Mutating a Helical Minibinder Against a DUF6950 Family Protein

An exposed arginine presents two kinds of chemistry at once: a charged, hydrogen-bonding tip and a flexible hydrocarbon stem. The site examined here, on a DUF6950 family protein from Paracoccaceae, set several arginines among nonpolar and acidic residues, mostly in loops, and a 64-residue minibinder had to meet this mixed surface with side chains carried on two helices.

Target sequence: MTRHPEWRARLTAFIAEHSRTAYRPGRHDCILFAGGARLAVRGEDLTGPYIGRYRTIAGGLKLLRTLGHADHVSAITGGLEQIPVAYAQVGDLVELEGEDGLAAMGVVGGEHIYALTPRGAGLVLLTSARRAWRQ

Starting binder sequence: SKEEILEIYEEIMEILMEELDIYEEAQKKLREKGKSSKEIDKGFDFLHDLAMKIRKEYLKLLNS

Co-folded model of the target and the binder:
Amino acid sequence: MTRHPEWRARLTAFIAEHSRTAYRPGRHDCILFAGGARLAVRGEDLTGPYIGRYRTIAGGLKLLRTLGHADHVSAITGGLEQIPVAYAQVGDLVELEGEDGLAAMGVVGGEHIYALTPRGAGLVLLTSARRAWRQ
Amino acid sequence: SKEEILEIYEEIMEILMEELDIYEEAQKKLREKGKSSKEIDKGFDFLHDLAMKIRKEYLKLLNS
Repeated sequence: MTRHPEWRARLTAFIAEHSRTAYRPGRHDCILFAGGARLAVRGEDLTGPYIGRYRTIAGGLKLLRTLGHADHVSAITGGLEQIPVAYAQVGDLVELEGEDGLAAMGVVGGEHIYALTPRGAGLVLLTSARRAWRQ
Repeated sequence: SKEEILEIYEEIMEILMEELDIYEEAQKKLREKGKSSKEIDKGFDFLHDLAMKIRKEYLKLLNS
């Protein structure tokens, strides 16, 4: 396990900080939410290439392609072990079905998954996860 | 065309994000003085709701 020694406190603080932050491409979106959770849990900052670099969905998708990623899920889960969803634990990253065919991401927070909503972070059932990665 | 409509949605989204930047700056200036404005907050929320609707329509068209 390569988690930060204080990852629980760091993840809690990250979720609290963004619990009411409005969705905005390039400022608070699925890349930055999942990437921020990875930074909190593992100390690995994958968000730098994205923060402030686009203002639209098309801009974000173009940036992902320019950086060599098929999608935002692969960009943020790179180097992590994919695990069965039944084994996901607090701090692990998950993929969720998103609106209109764009996959969403979340982080396991206990009895529920924290996922991005238009106005911040929300809770979804653990059974909503389609794929999971150990952090 | 699909491509033309997608481009229009992108242009609308850029405009909405610029407007949201203005509202956020106003909110920031008020917070620095220990204040807030219900009118400015409502304006932000309205524009953000519109941006989320445009995002939804953009994604539906993109994936159609």

At each step, one mutation was made in the best design so far. All structures and changes in binding were computed, and none was determined by experiment.

The first step was E24→V, in helix 1 of the binder, where the glutamate formed salt bridges with target R24 and R27. The variant was predicted to bind far more loosely than the starting design. It could not be placed reliably on the target, plausibly because a short, neutral valine left those arginines short of a countercharge.

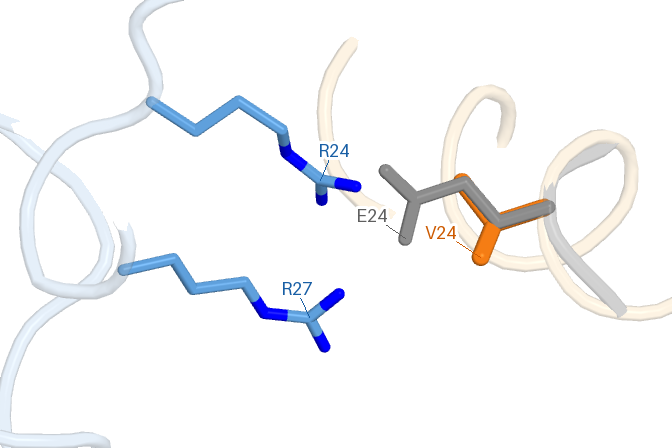
E24→V laid onto the earlier pose, with the old side chain in gray, the new one in orange, and target R24 and R27 in blue. Here and below, any dashes link polar atoms that lie close in one sampled model; the description keeps to bonds found in a majority of the models.

One turn away, D21→Y replaced a binder aspartate that paired with target R24, R27 and R55. Against the starting design, modelled binding was much weaker. No dependable pose emerged, which suggested that a bulky, uncharged ring could not stand in for a compact carboxylate amid the arginines.

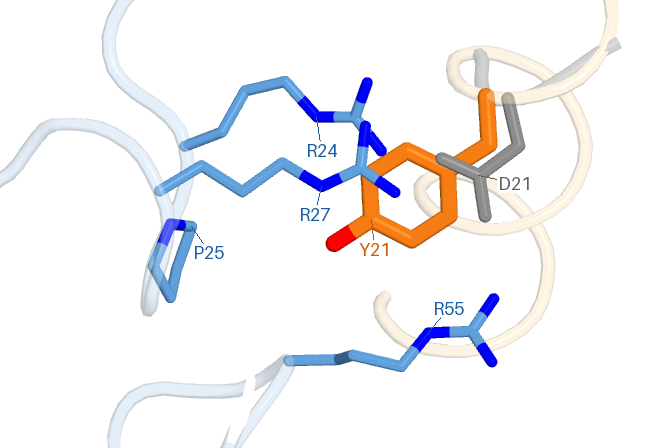
D21→Y laid onto the earlier pose, with target R24, P25, R27 and R55.

E10→K reversed the charge of a helix 1 residue that rested against target A58. With it, the binder ranked far below the starting design in predicted binding, and its placement became uncertain. The alanine contact did not explain this, although repulsion from nearby target K62 may have contributed.

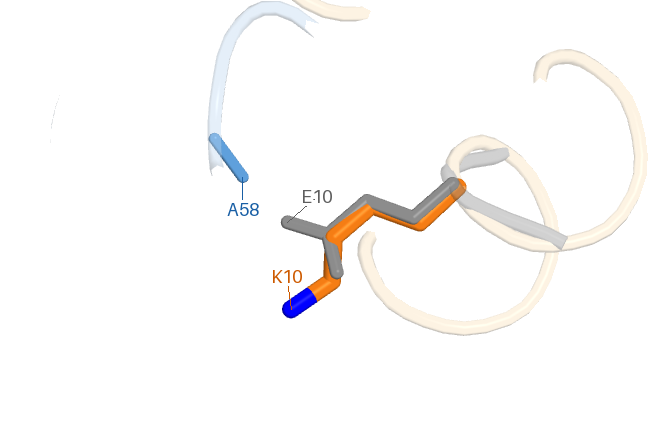
E10→K laid onto the earlier pose, beside target A58.

In helix 2, M52→I altered a binder methionine that lay against target Y23 and P118. Binding was expected to be far looser, and no convincing complex was found. Isoleucine is also hydrophobic, so shape was the likely cause: it branches beside the backbone and lacks methionine's reach.

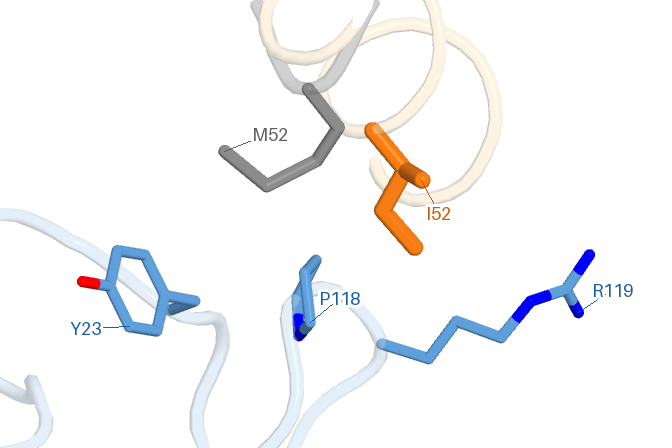
M52→I with target Y23, P118 and R119.

Near the end of that helix, K60→R exchanged a lysine that touched target D100 for another basic residue. The variant and the starting design were predicted to bind about equally, and the lysine was retained. The arginine made no lasting contact with the target, implying that the original contact contributed little.

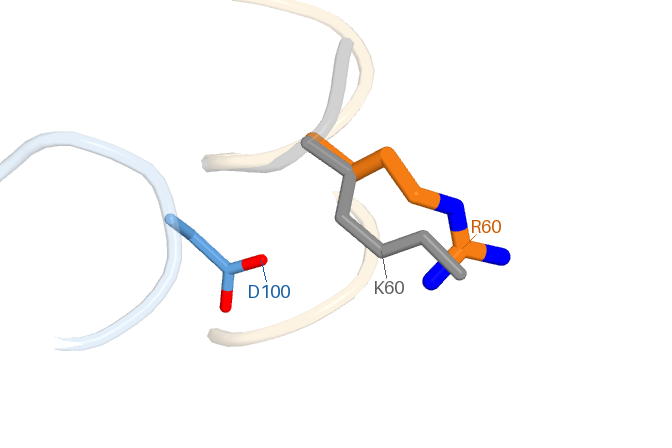
K60→R with target D100.

M17→L changed a helix 1 methionine that made a backbone hydrogen bond with target R24 and nestled against target R24, P25 and R55. The predictions ranked this binder far below the starting design and gave it no trustworthy pose. Leucine's forked, nonpolar end may have fitted poorly where a slender chain had passed between the arginines.

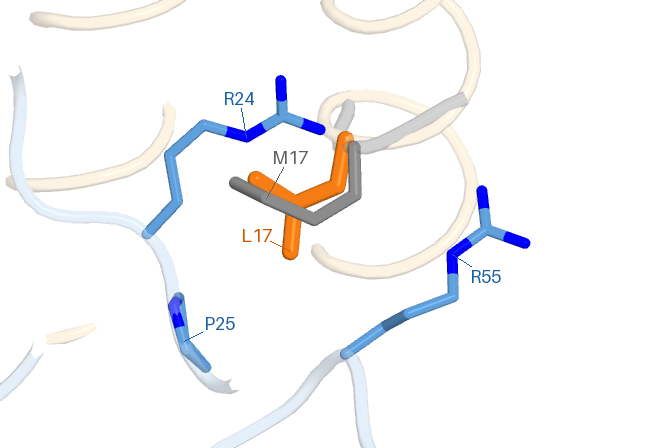
M17→L laid onto the earlier pose, with target R24, P25 and R55.

M52→T returned to the binder methionine covering target Y23 and P118. Computed binding was much looser than that of the starting design, with the binding mode unresolved. Threonine is short, branched and partly polar, and probably left both rings poorly covered.

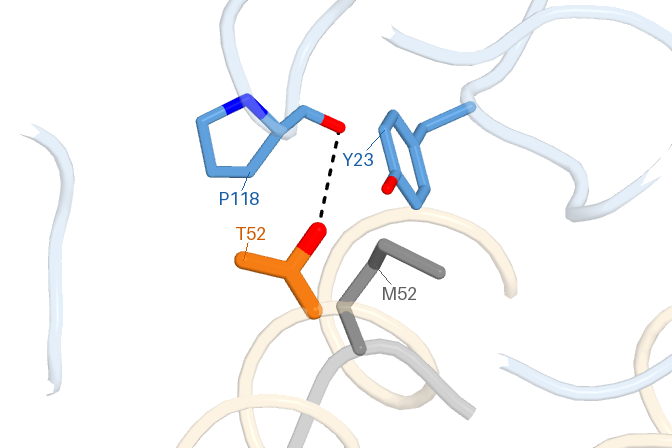
M52→T with target Y23 and P118.

H48→D replaced a helix 2 histidine that contacted target A22 and P118 and hydrogen-bonded to target R119 and the backbone of target Y23. Relative to the starting design, the variant was predicted to bind far more weakly. It had no well-defined pose. Any attraction between aspartate and the arginine apparently could not replace the ring's packing and hydrogen-bond geometry.

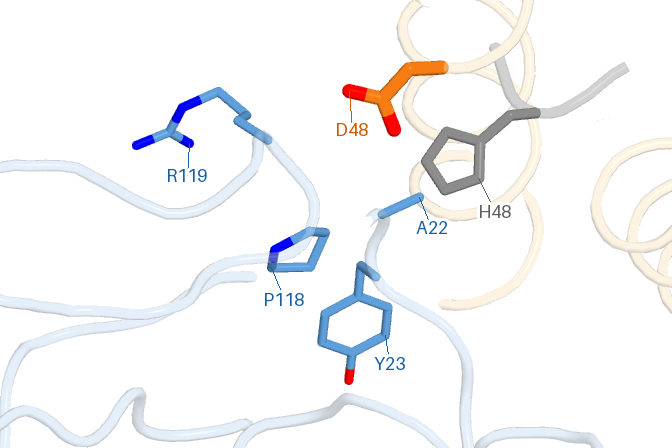
H48→D with target A22, Y23, P118 and R119.

R55→M concerned the binder's own R55, in helix 2, which hydrogen-bonded to target Y23 and leaned on target Y23 and I57. The variant ranked above the starting design in predicted binding and became the best design so far. Methionine kept the packing without the hydrogen bond. Elsewhere, binder E18 met target R55, binder L20 met target R24, and binder K56 formed a salt bridge with target E99, while binder L59 lost touch with target I57. Removing a large cation may have let the binder settle more comfortably against an arginine-rich surface.

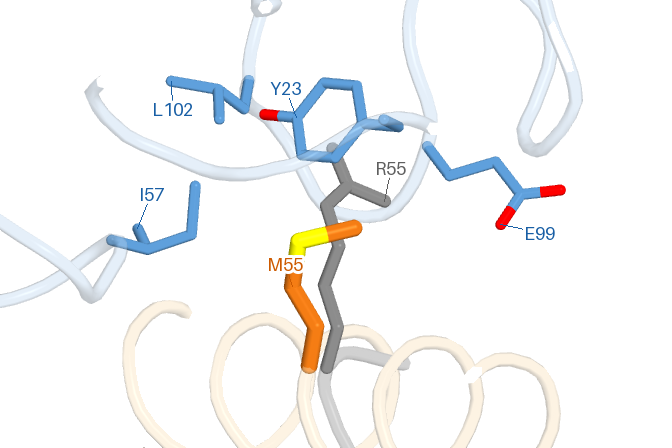
Binder R55→M with target Y23, I57, E99 and L102.

With binder M55 carried forward, E18→K replaced a helix 1 glutamate that now lay along target R55 and formed a salt bridge with it. Binding was predicted to be looser than in the best design so far. The lysine still touched that arginine but brought like charges together, the probable source of the penalty. Binder Y58 also lost a contact with target A58.

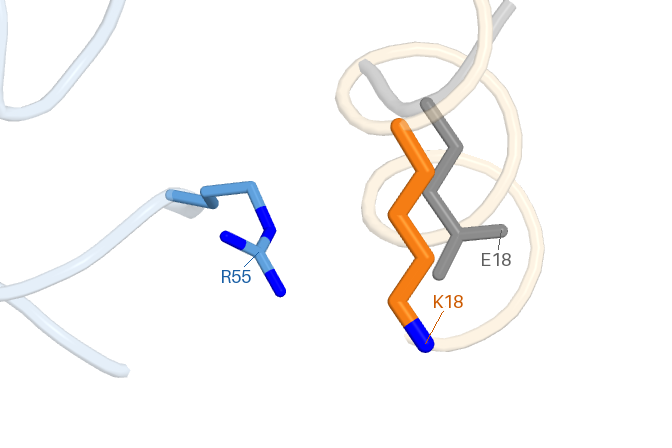
E18→K with target R55.

F44→W enlarged a helix 2 aromatic residue that sat against target A22. Compared with the best design so far, the variant was modelled as binding more tightly, and the mutation was kept. Tryptophan preserved that contact and also reached target R119, presumably because its broader ring offered the arginine a surface to lie against.

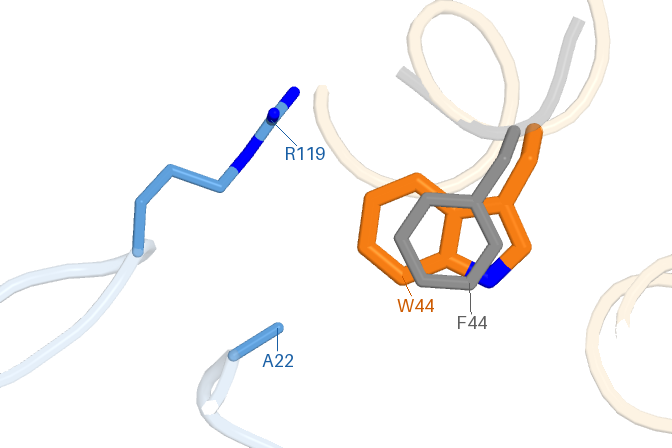
F44→W with target A22 and R119.

In the binder carrying W44 and M55, M52→Q substituted an amide for the thioether beside target Y23 and P118. The variant's predicted rank fell far below the best design so far, and no reliable complex was obtained. Glutamine approximates methionine in length, so reach without nonpolar character seemed insufficient.

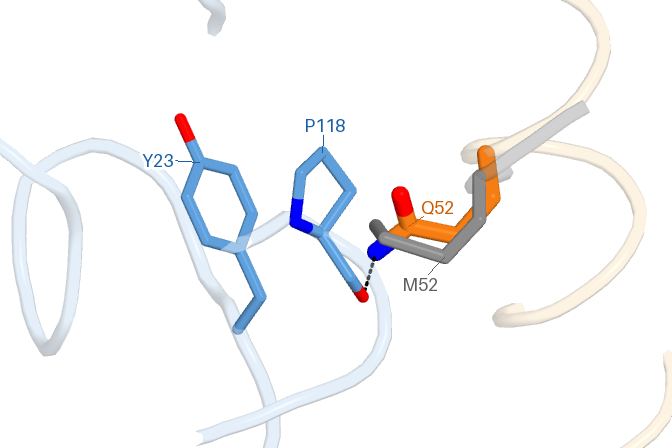
M52→Q with target Y23 and P118.

M52→E put an acid in place of the same methionine, against the same target rings. Binding was expected to be far looser, again without a settled pose. Stripping water from a carboxylate to press it against a nonpolar patch was probably too costly.

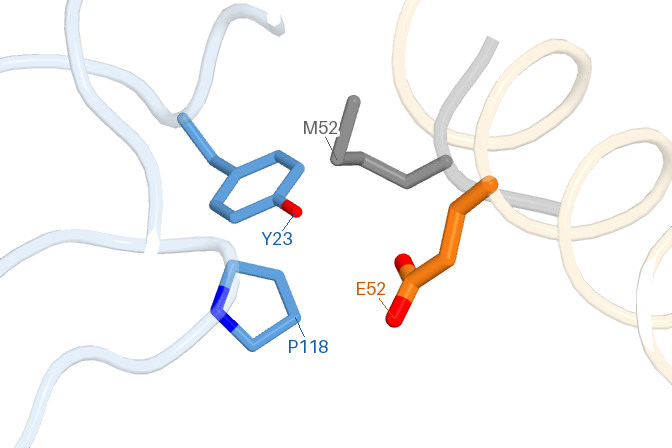
M52→E with target Y23 and P118.

D21→Y was then repeated in the current binder, whose aspartate still paired with target R24, R27 and R55. Against the best design so far, computed binding was much weaker and the placement uncertain. The gains in helix 2 apparently did not compensate for losing this charge.

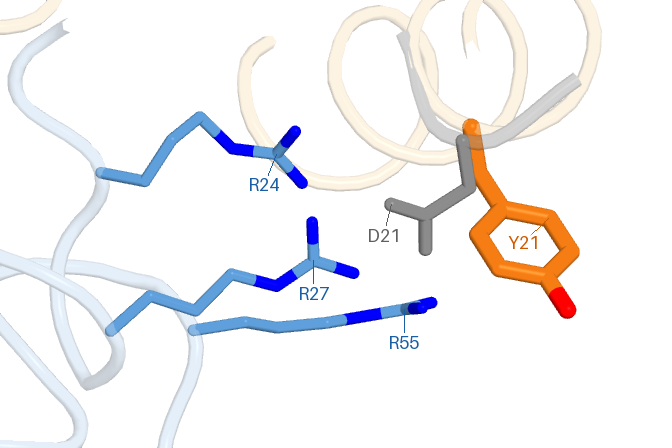
D21→Y laid onto the earlier pose, with target R24, R27 and R55.

M17→E revisited the helix 1 methionine, which at this stage touched target R24 and R55 and retained its backbone hydrogen bond with the former. The variant was predicted to rank above the best design so far and took its place. Glutamate kept the hydrogen bond and the contact with target R55 while adding a salt bridge to target R24, and binder M13 gained a contact with target I57. Unlike leucine, it seemed to combine a slender stem with a tip suited to arginine.

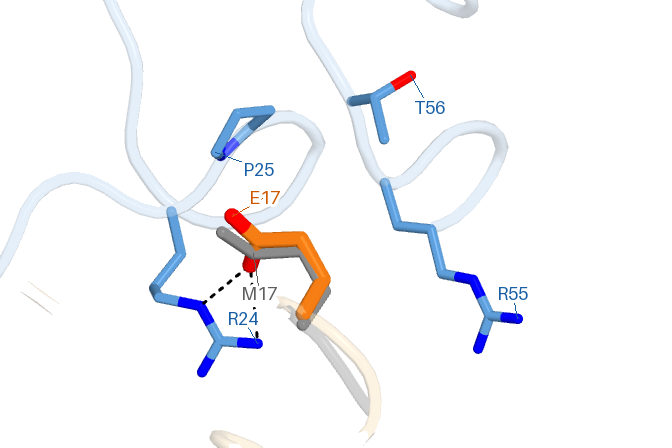
M17→E with target R24, P25, R55 and T56.

With binder E17 also in place, L20→V shortened a helix 1 leucine that rested on target R24. Modelled binding was far looser than in the best design so far, and no credible pose remained. Valine's shorter reach and lower helix propensity could both have contributed, though the contact alone hardly explained so large an effect.

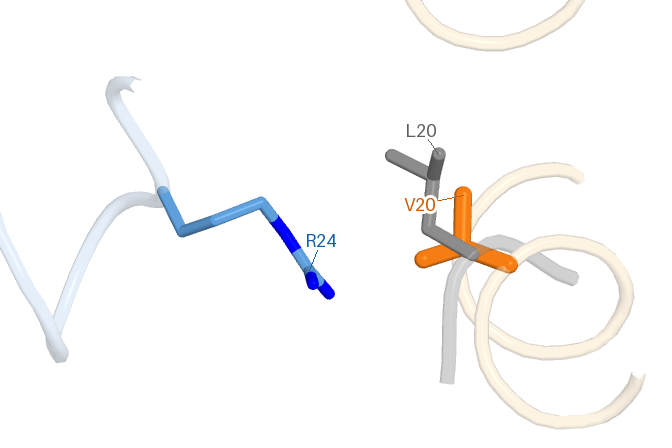
L20→V laid onto the earlier pose, beside target R24.

D45→E lengthened a helix 2 aspartate that held target R119 through a salt bridge and a backbone hydrogen bond. The variant and the best design so far were predicted to bind about equally, so aspartate stayed. Glutamate kept the hydrogen bond but lost the salt bridge, perhaps at little cost because binder D49 also paired with that arginine.

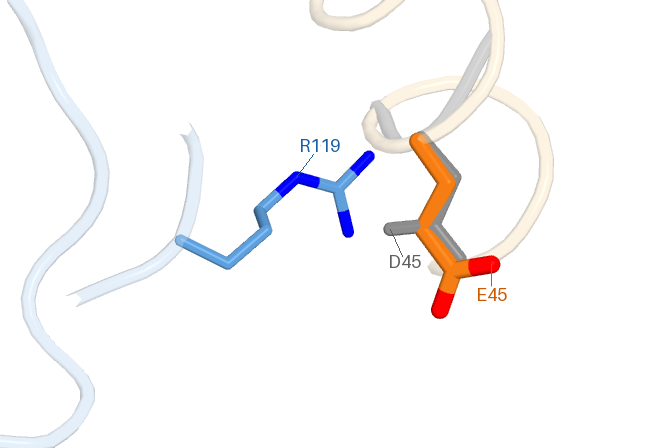
D45→E with target R119.

M55→Q introduced a polar side chain where the binder's methionine contacted target Y23 and I57. The variant ranked roughly alongside the best design so far in predicted binding, and methionine was retained. Glutamine maintained the packing and restored a hydrogen bond to target Y23. The earlier gain at this position therefore probably owed more to removing arginine's charge or bulk than to adding hydrophobicity.

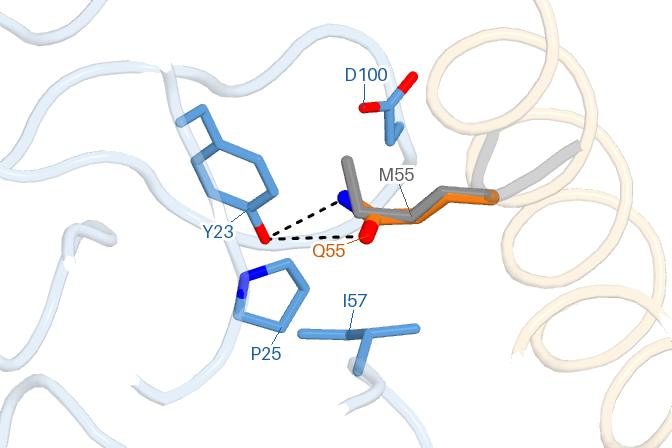
M55→Q with target Y23, P25, I57 and D100.

The best design overall combined M17→E, F44→W and R55→M. It ranked far above the starting design in predicted binding, and its interface was modelled with confidence.

Final binder sequence: SKEEILEIYEEIMEILEEELDIYEEAQKKLREKGKSSKEIDKGWDFLHDLAMKIMKEYLKLLNS

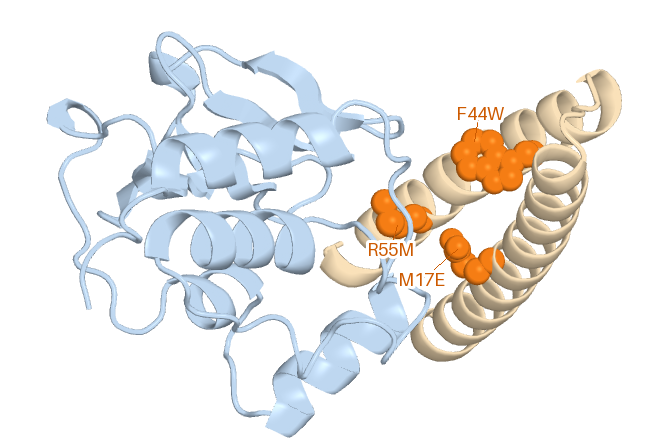
The final complex, with the target in pale blue, the binder in pale orange, and the side chains that differ from the start as orange spheres.

Taken together, the predictions favored an acidic face on binder helix 1, with E17, E18, D21 and E24 meeting the cluster of target R24, R27 and R55, and binder E10 pairing with target K62 in the final model. They disfavored lysine at binder positions 10 and 18, tyrosine at 21 and valine at 24. Shape also appeared to matter on this face, where leucine was preferred to valine at position 20 but was poorly tolerated at 17.

On binder helix 2, the predictions favored a broad tryptophan ring at 44, histidine at 48 and methionine at 52, covering target A22, Y23, P118 and R119. Binder position 55 was best served by a flexible, neutral residue, either methionine or glutamine, while 45 and 60 tolerated conservative exchanges. The changes to avoid on this helix, by these predictions, were aspartate at 48, a return to arginine at 55, and branched, polar or acidic substitutes for the long, nonpolar side chain at 52.